Side-chain changes in a minibinder against a putative transcriptional regulatory protein

The target was a putative transcriptional regulatory protein from Desulfurococcus.

Target sequence: MKYGLLTEKQYLVLKYRAQGLTQEEIARILGISRSTIAVIEKSALRKIRMAEETIRLYRLLHAAGYIDIPAGTHMAEIPGMLIKKADELGIKLKGDFNLIYGQLRLLIGARVTRLPRYVRAVIHSDGSYEFYLLT

Starting sequence of the 72-residue binder: SVESNIQDWFKFFRSFLKGLRKYARTDPEMFALSAPDFRQLLAWFNRWYGEYMTEADKRTFASFKRQFAALQ

This is the structural model for those sequences.
């Protein structure tokens, strides 16, 4: 599908919003009322939320386990937490301390010492793992 | 401090390279998994810290790149 779950108008409205345009500005560009733009945008965002929830549920179905890592946790402690959880699950991670730490750094940043926000780490039965930033 | 952070990263790069050398001999699957991320980490470090490196730091960083290249 060209626009996935979105109609073409829904895609265009979200595109212009991402560019910083107001609903009134989009209405002038598309030649329709601002109130119609608001309805289109609300409907588009509802589809986005539904798709996000669907993906979240699909990924949870495939998780073997997870850990929740609070903001303020020292970055160097996190790989050990993941390895410990994988050991408890009987899973050999596709990573050692250094690889996990490096991947975490690529996600979070080079200059931080402590995790700036809550992160969920998910472990799959094949030994793969993922970090999710909650935004 | 910025220099303290650079030295911490260098300690990490030394540890990672030691692991890569071991995996190159003993665990090709772990080497294949780890090497692309190390390449990415070197590039990313240079982007964020390159302007803060002393001449000595630049020589040390270049040594890490050479050691990594020698494993491939």
């Amino acid at each position: 599908m060209k626009y996935g779950l979105l109609t073409e108008k829904q895609y265009l409205v979200l595109k212009y919003r991402a560019q910083g345009l107001t609903q009134e500005e989009i209405a002038r560009i598309l030649g329709i009322s601002r109130s119609t733009i608001a309805v289109i945008e609300k409907s588009a965002l509802r589809k986005i939320r539904m798709a996000e929830e669907t993906i979240r549920l699909y990924r949870l179905l495939h998780a073997a386990g997870y850990i929740d890592i609070p903001a303020g946790t020292h970055m160097a402690e996190i790989p050990g937490m993941l390895i410990k959880k994988a050991d408890e699950l009987g899973i050999k991670l596709k990573g050692d301390f250094n690889l996990i730490y490096g991947q975490l750094r690529l996600l979070i940043g080079a200059r931080v010492t402590r995790l700036p926000r809550y992160v969920r780490a998910v472990i799959h039965s094949d030994g793969s793992y993922e970090f999710y930033l909650l935004t | 401090s910025v220099e303290s952070n650079i030295q911490d990263w260098f300690k990490f790069f030394r540890s990672f390279l030691k692991g890569l050398r071991k995996y190159a001999r003993t665990d090709p699957e772990m080497f294949a998994l780890s090497a692309p991320d190390f390449r990415q980490l070197l590039a990313w470090f240079n982007r964020w810290y390159g302007e803060y490196m002393t001449e000595a730091d630049k020589r040390t960083f270049a040594s890490f790149k050479r050691q990594f290249a020698a494993l491939q």

All structures and outcomes described here came from computational prediction, and no affinity was measured.

Step 1, Y52->F in binder helix 2, came out behind in the prediction, so the starting design remained the parent sequence. Y52 had only grazed target R111, yet without its hydroxyl the binder could not be placed on the target with confidence. That marginal contact did not explain the result.

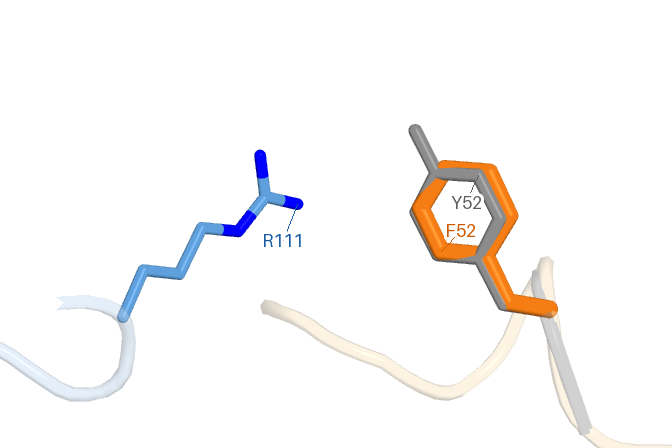
Y52->F near target R111, overlaid on the parent pose, with the old side chain gray, the new one orange and target residues blue. Throughout, dashed lines are the polar contacts of just the one model drawn; the text follows the consensus of the predictions, so the two can differ.

In step 2, F12->L in helix 1 lowered predicted affinity and was dropped. The binder's phenyl ring had rested against target N98 and Y101, whereas the leucine variant had no reliable placement. Leucine is also hydrophobic, which suggested that the size or flat face of the ring mattered here.

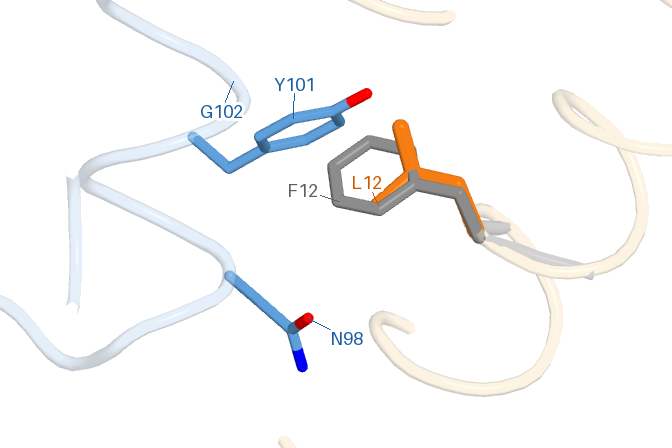
F12->L overlaid on the parent pose, with target N98, Y101 and G102.

Step 3 made the change F16->Y in helix 1, which was predicted to be harmful and was not kept. F16 had lain against target N98 and L99, and with tyrosine the binding mode became uncertain. The added hydroxyl may have lacked room or a hydrogen-bond partner beside the nonpolar L99.

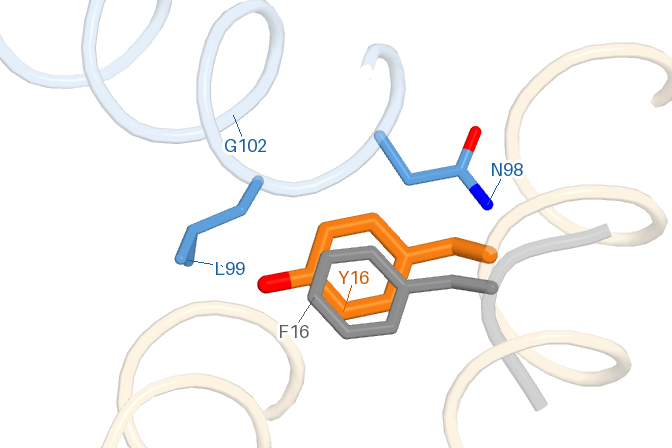
F16->Y with target N98, L99 and G102.

With L41->R in helix 2, step 4, predicted affinity fell and the parent sequence stood. L41 had fitted against G102 and L106 on a target helix, where the glycine leaves space for a side chain from the binder. The variant gave no dependable complex, plausibly because a long, charged residue suited this nonpolar patch poorly.

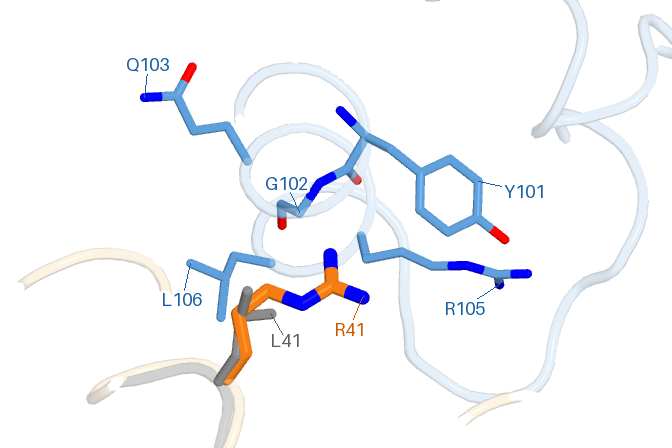
L41->R overlaid on the parent pose, with target Y101, G102, Q103, R105 and L106.

Step 5, W9->Q in helix 1, came out behind in the prediction and was discarded. W9 had covered target R105 and A110 and formed a hydrogen bond to the A110 backbone. No trustworthy arrangement emerged with glutamine, which can donate a hydrogen bond but probably could not replace the broad indole surface.

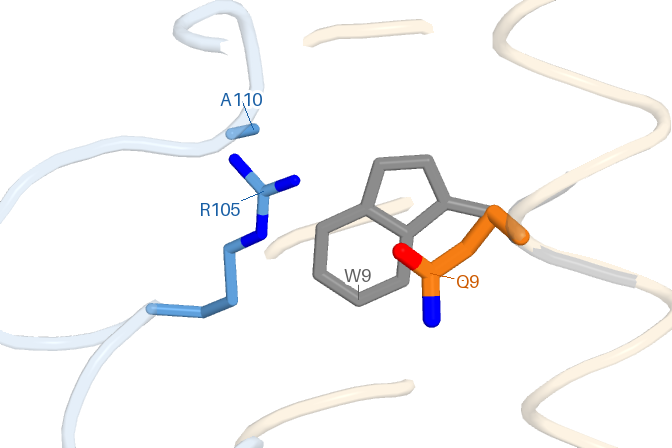
W9->Q overlaid on the parent pose, with target R105 and A110.

Step 6 returned to helix 2 with L41->S, and predicted affinity fell, so leucine stayed. Its packing against target G102 and L106 gave way to an ill-defined complex. Since both small serine and large arginine were disfavored, the likely common cause was the loss of a well-fitting hydrophobic side chain.

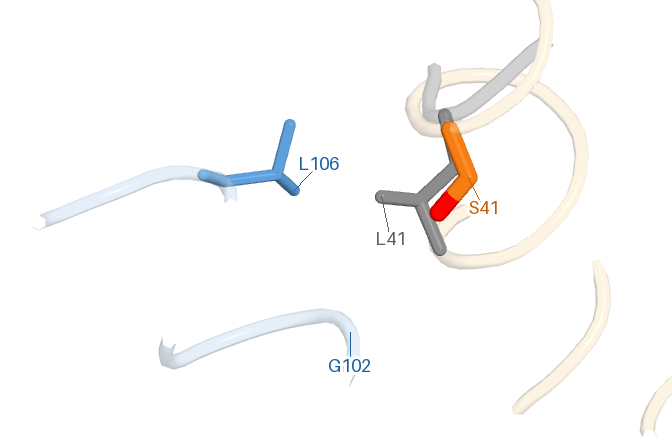
L41->S overlaid on the parent pose, with target G102 and L106.

The change in step 7, Y49->F in helix 2, was predicted to be harmful and was set aside. Y49 had formed a hydrogen bond to the backbone of target A110, in a loop. Phenylalanine kept the ring without the hydroxyl, and the binder's position became uncertain, suggesting that the bond helped to anchor this particular parent sequence.

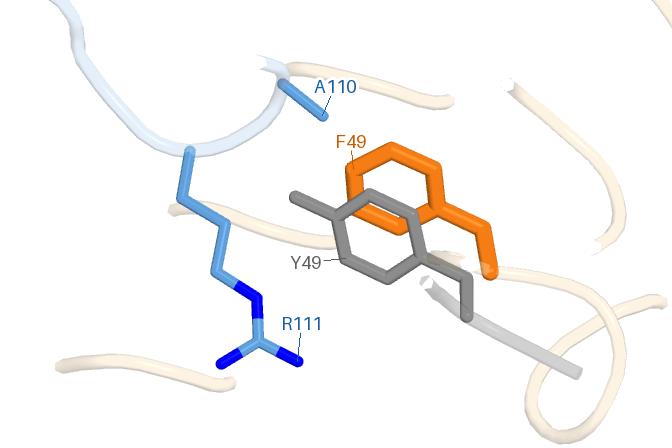
Y49->F overlaid on the parent pose, with target A110 and R111.

In step 8, W9->R in helix 1 came out behind in the prediction, and tryptophan was retained. The variant had no settled position from which to reproduce the contacts with target R105 and A110. Repulsion from R105 may have contributed, but neutral glutamine had also lost ground, pointing to the missing indole as the shared cause.

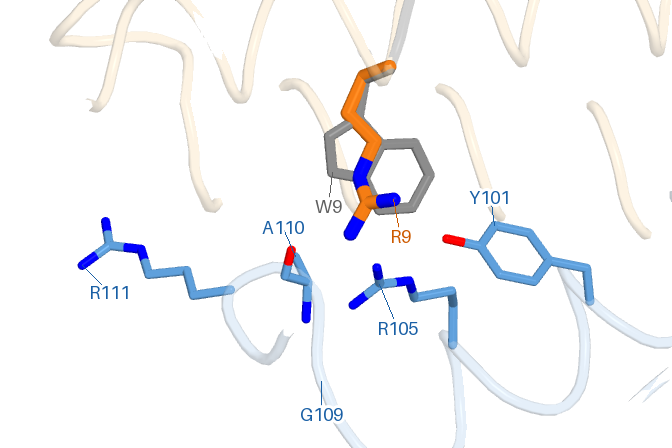
W9->R overlaid on the parent pose, with target Y101, R105, G109, A110 and R111.

Step 9 introduced M30->R in helix 2; predicted affinity fell and the change was dropped. M30 had leaned on G95 in a target loop, while the arginine variant could not be reliably positioned. A flexible, uncharged side chain was probably easier to accommodate so close to the target backbone than a strongly hydrated, charged one.

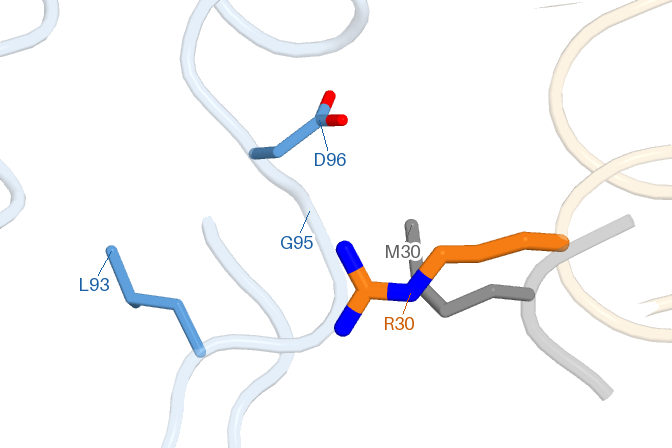
M30->R with target L93, G95 and D96.

Step 10 introduced W44->L in helix 2; predicted affinity rose sharply and the variant became the parent sequence. W44 had contacted target R105, L106, G109 and A110. L44 kept these contacts except for G109, and binder Y49 gained packing against A110. The bulky indole may have crowded the place where the target helix runs into a loop, with leucine letting the surfaces settle together while still supplying hydrophobic contact.

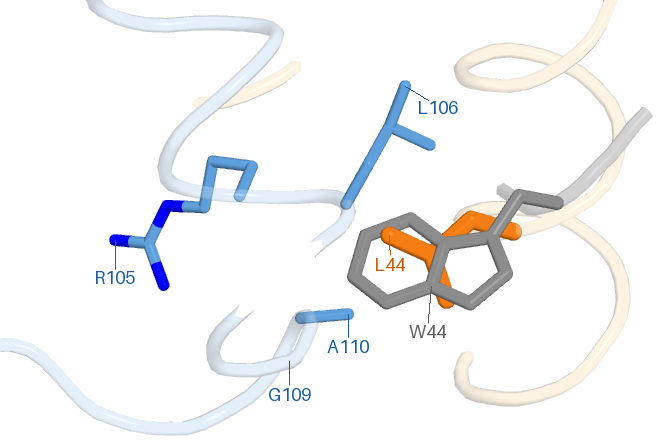
W44->L with target R105, L106, G109 and A110.

Step 11, L33->V in helix 2, was predicted to be harmless but offered no advantage and was not carried forward. L33 had reached target K94 and L99, whereas the shorter valine only brushed L99. The packing at this position therefore appeared to contribute little.

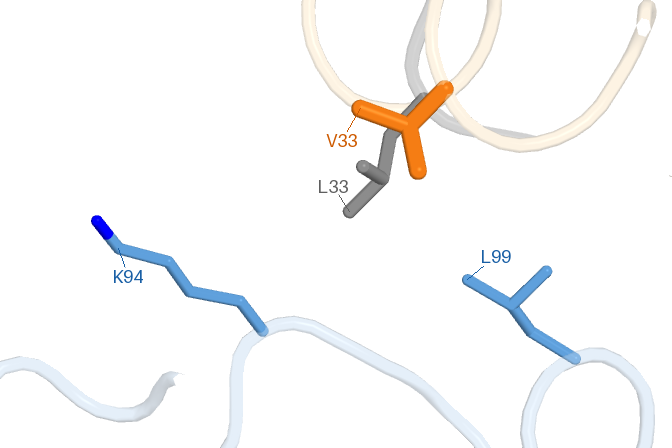
L33->V with target K94 and L99.

In step 12, S34->K in helix 2 came out far behind in the prediction and was rejected. S34 had made only glancing contact with target L99, but lysine left the complex without a convincing arrangement. Serine may have been useful mainly for being small, in a space that could not take a long, charged side chain.

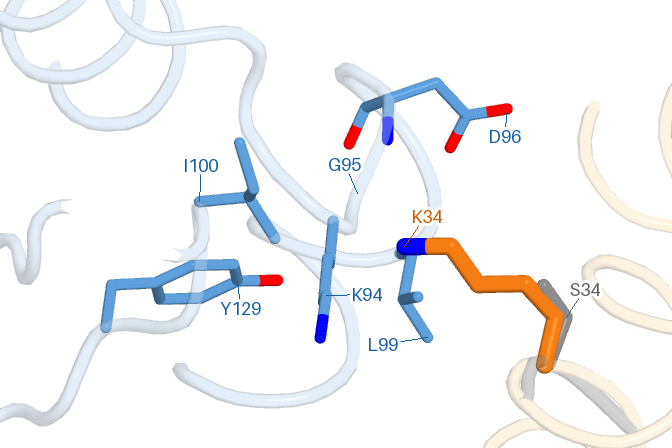
S34->K overlaid on the parent pose, with target K94, G95, D96, L99, I100 and Y129.

With F12->R in helix 1, step 13, predicted affinity fell steeply, and the parent sequence was unchanged. In this parent F12 lay across target N98, Y101 and G102, and no credible binding mode was found with arginine. Together with the leucine result, this suggested that this face of the target helix favored an aromatic ring over an aliphatic or charged group.

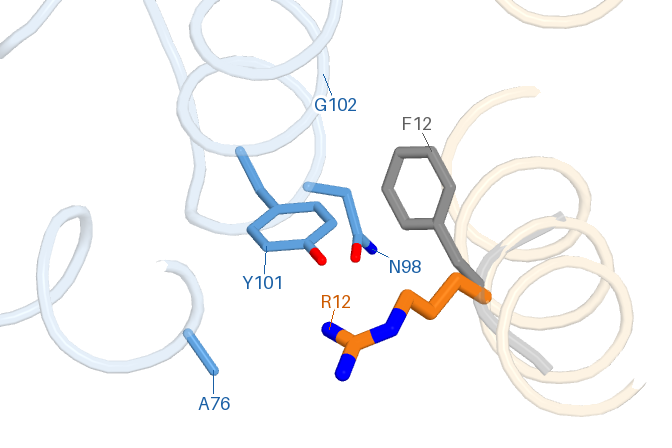
F12->R overlaid on the parent pose, with target A76, N98, Y101 and G102.

The change in step 14, N5->E in helix 1, was predicted to be helpful and joined L44 in the parent sequence. N5 had made no lasting contact, whereas the longer, negatively charged E5 formed a salt bridge with target R111. Elsewhere, binder M30 gained packing against target K94, while binder Y49 lost both its hydrogen bond and its packing with target A110. The new charge pair, perhaps aided by the M30 contact, seemed to outweigh those losses, and the Y49 bond appeared dispensable in this setting.

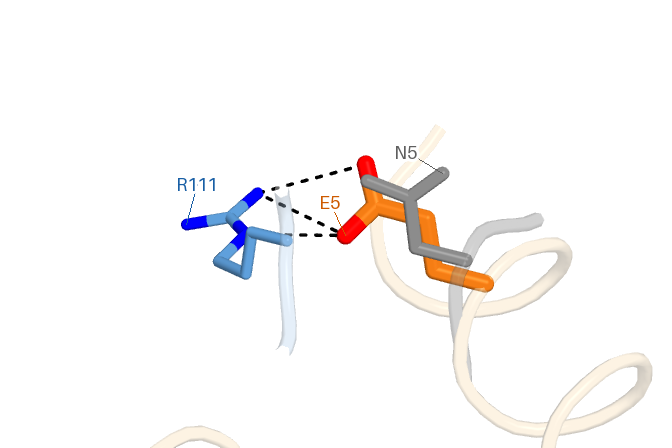
N5->E with target R111.

Step 15, L41->G in helix 2, was predicted to be very harmful and was not kept. It removed the side chain that had met target G102 and L106, and the binder no longer had a clear placement. Glycine may also have weakened the binder helix, but lost hydrophobic packing was the explanation that fitted arginine, serine and glycine alike.

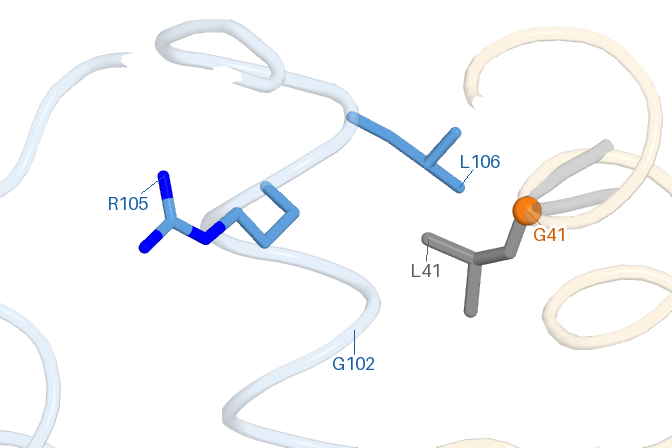
L41->G overlaid on the parent pose, with target G102, R105 and L106.

In step 16, A24->K in helix 1 left predicted affinity about level, and alanine was retained. Neither residue made a persistent contact with the target, so the added length and charge were presumably accommodated in solvent.

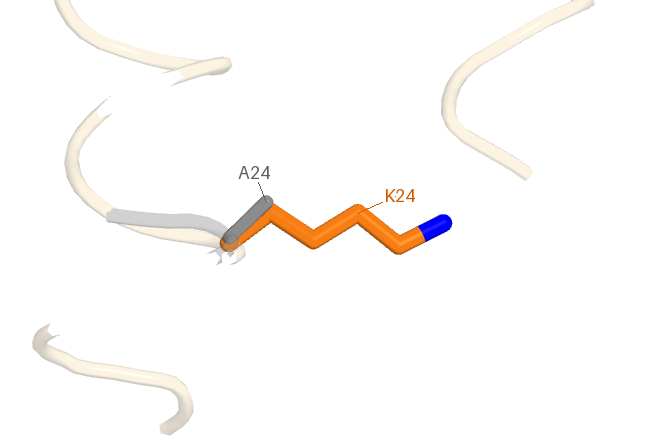
A24->K, with no target residue near enough to be drawn.

Step 17 repeated S34->K in helix 2, now on the parent sequence carrying E5. It again came out far behind in the prediction and was discarded. As before, serine's light contact with target L99 was exchanged for an uncertain complex. The same result in both backgrounds supported a local problem of size or charge, which the distant salt bridge could not offset.

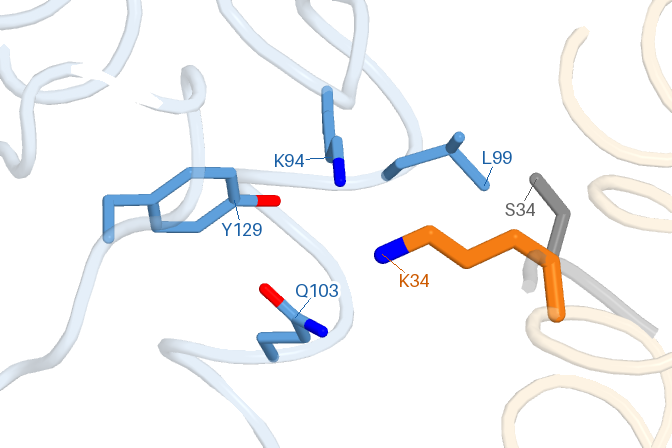
S34->K with target K94, L99, Q103 and Y129.

With D37->V in helix 2, step 18, predicted affinity rose and the change was kept. D37 had contacted target L99 and L106 and formed a hydrogen bond to Q103. V37 instead sat against L99, G102 and Q103, and binder L44 lost its contact with target R105. A compact hydrophobic residue probably suited this largely nonpolar stretch better than a carboxylate, whose hydrogen bond may not have repaid the cost of shedding water.

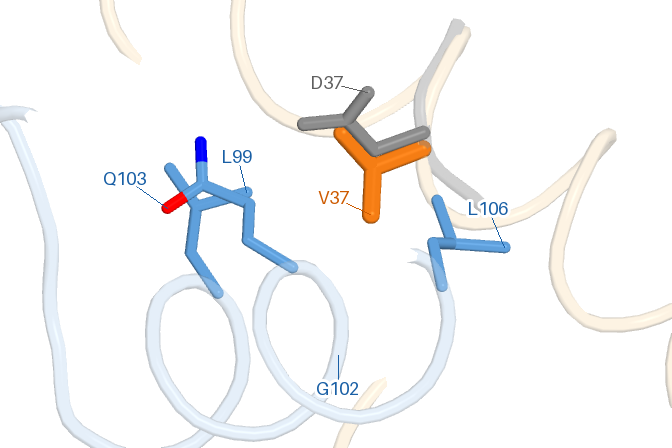
D37->V with target L99, G102, Q103 and L106.

The best design of the series combined N5->E, D37->V and W44->L. It came out far ahead of the starting design in the prediction, and its interface was modelled with confidence.

Final sequence: SVESEIQDWFKFFRSFLKGLRKYARTDPEMFALSAPVFRQLLALFNRWYGEYMTEADKRTFASFKRQFAALQ

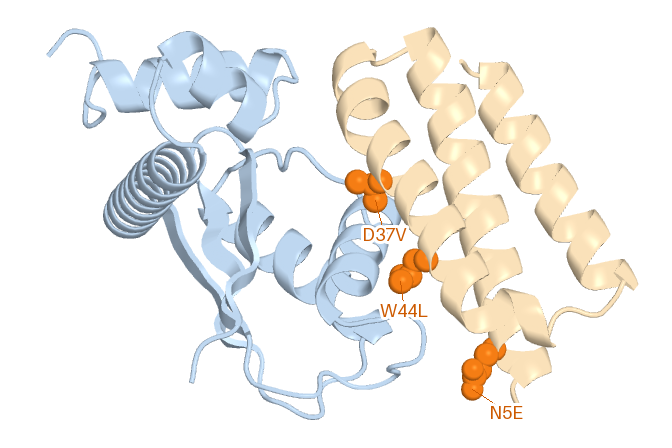
The whole final complex, with the target pale blue, the binder pale orange and the side chains that differ from the start as orange spheres.

Overall, the predictions favored a binder that covered the target helix from N98 to L106 with hydrophobic side chains of suitable size. On binder helix 1 these were aromatic: F12 and F16 near target N98, and W9 against target R105 with a hydrogen bond to the A110 backbone. On helix 2 they were aliphatic: V37 and L41 around target G102, and leucine in preference to tryptophan at position 44, against target L106 and A110.

Polar contacts were favored around this core, most clearly an acidic residue at binder position 5 opposite target R111, which also met binder W48 and Y49. At the other end, binder M30 lay against target K94 and G95. The final model also showed hydrogen bonds from binder S15 and Y23 to target N98 and D96, respectively, and a salt bridge from binder E29 to target K94, although no change tested these.

The predictions argued against arginine at binder positions 9, 12, 30 and 41, lysine in place of the small S34, and the smaller replacements tried for W9, F12 and L41. In the starting background they also disfavored adding a hydroxyl to F16 or removing one from Y49 or Y52. Valine at position 33 and lysine at position 24 were tolerated, with no predicted gain.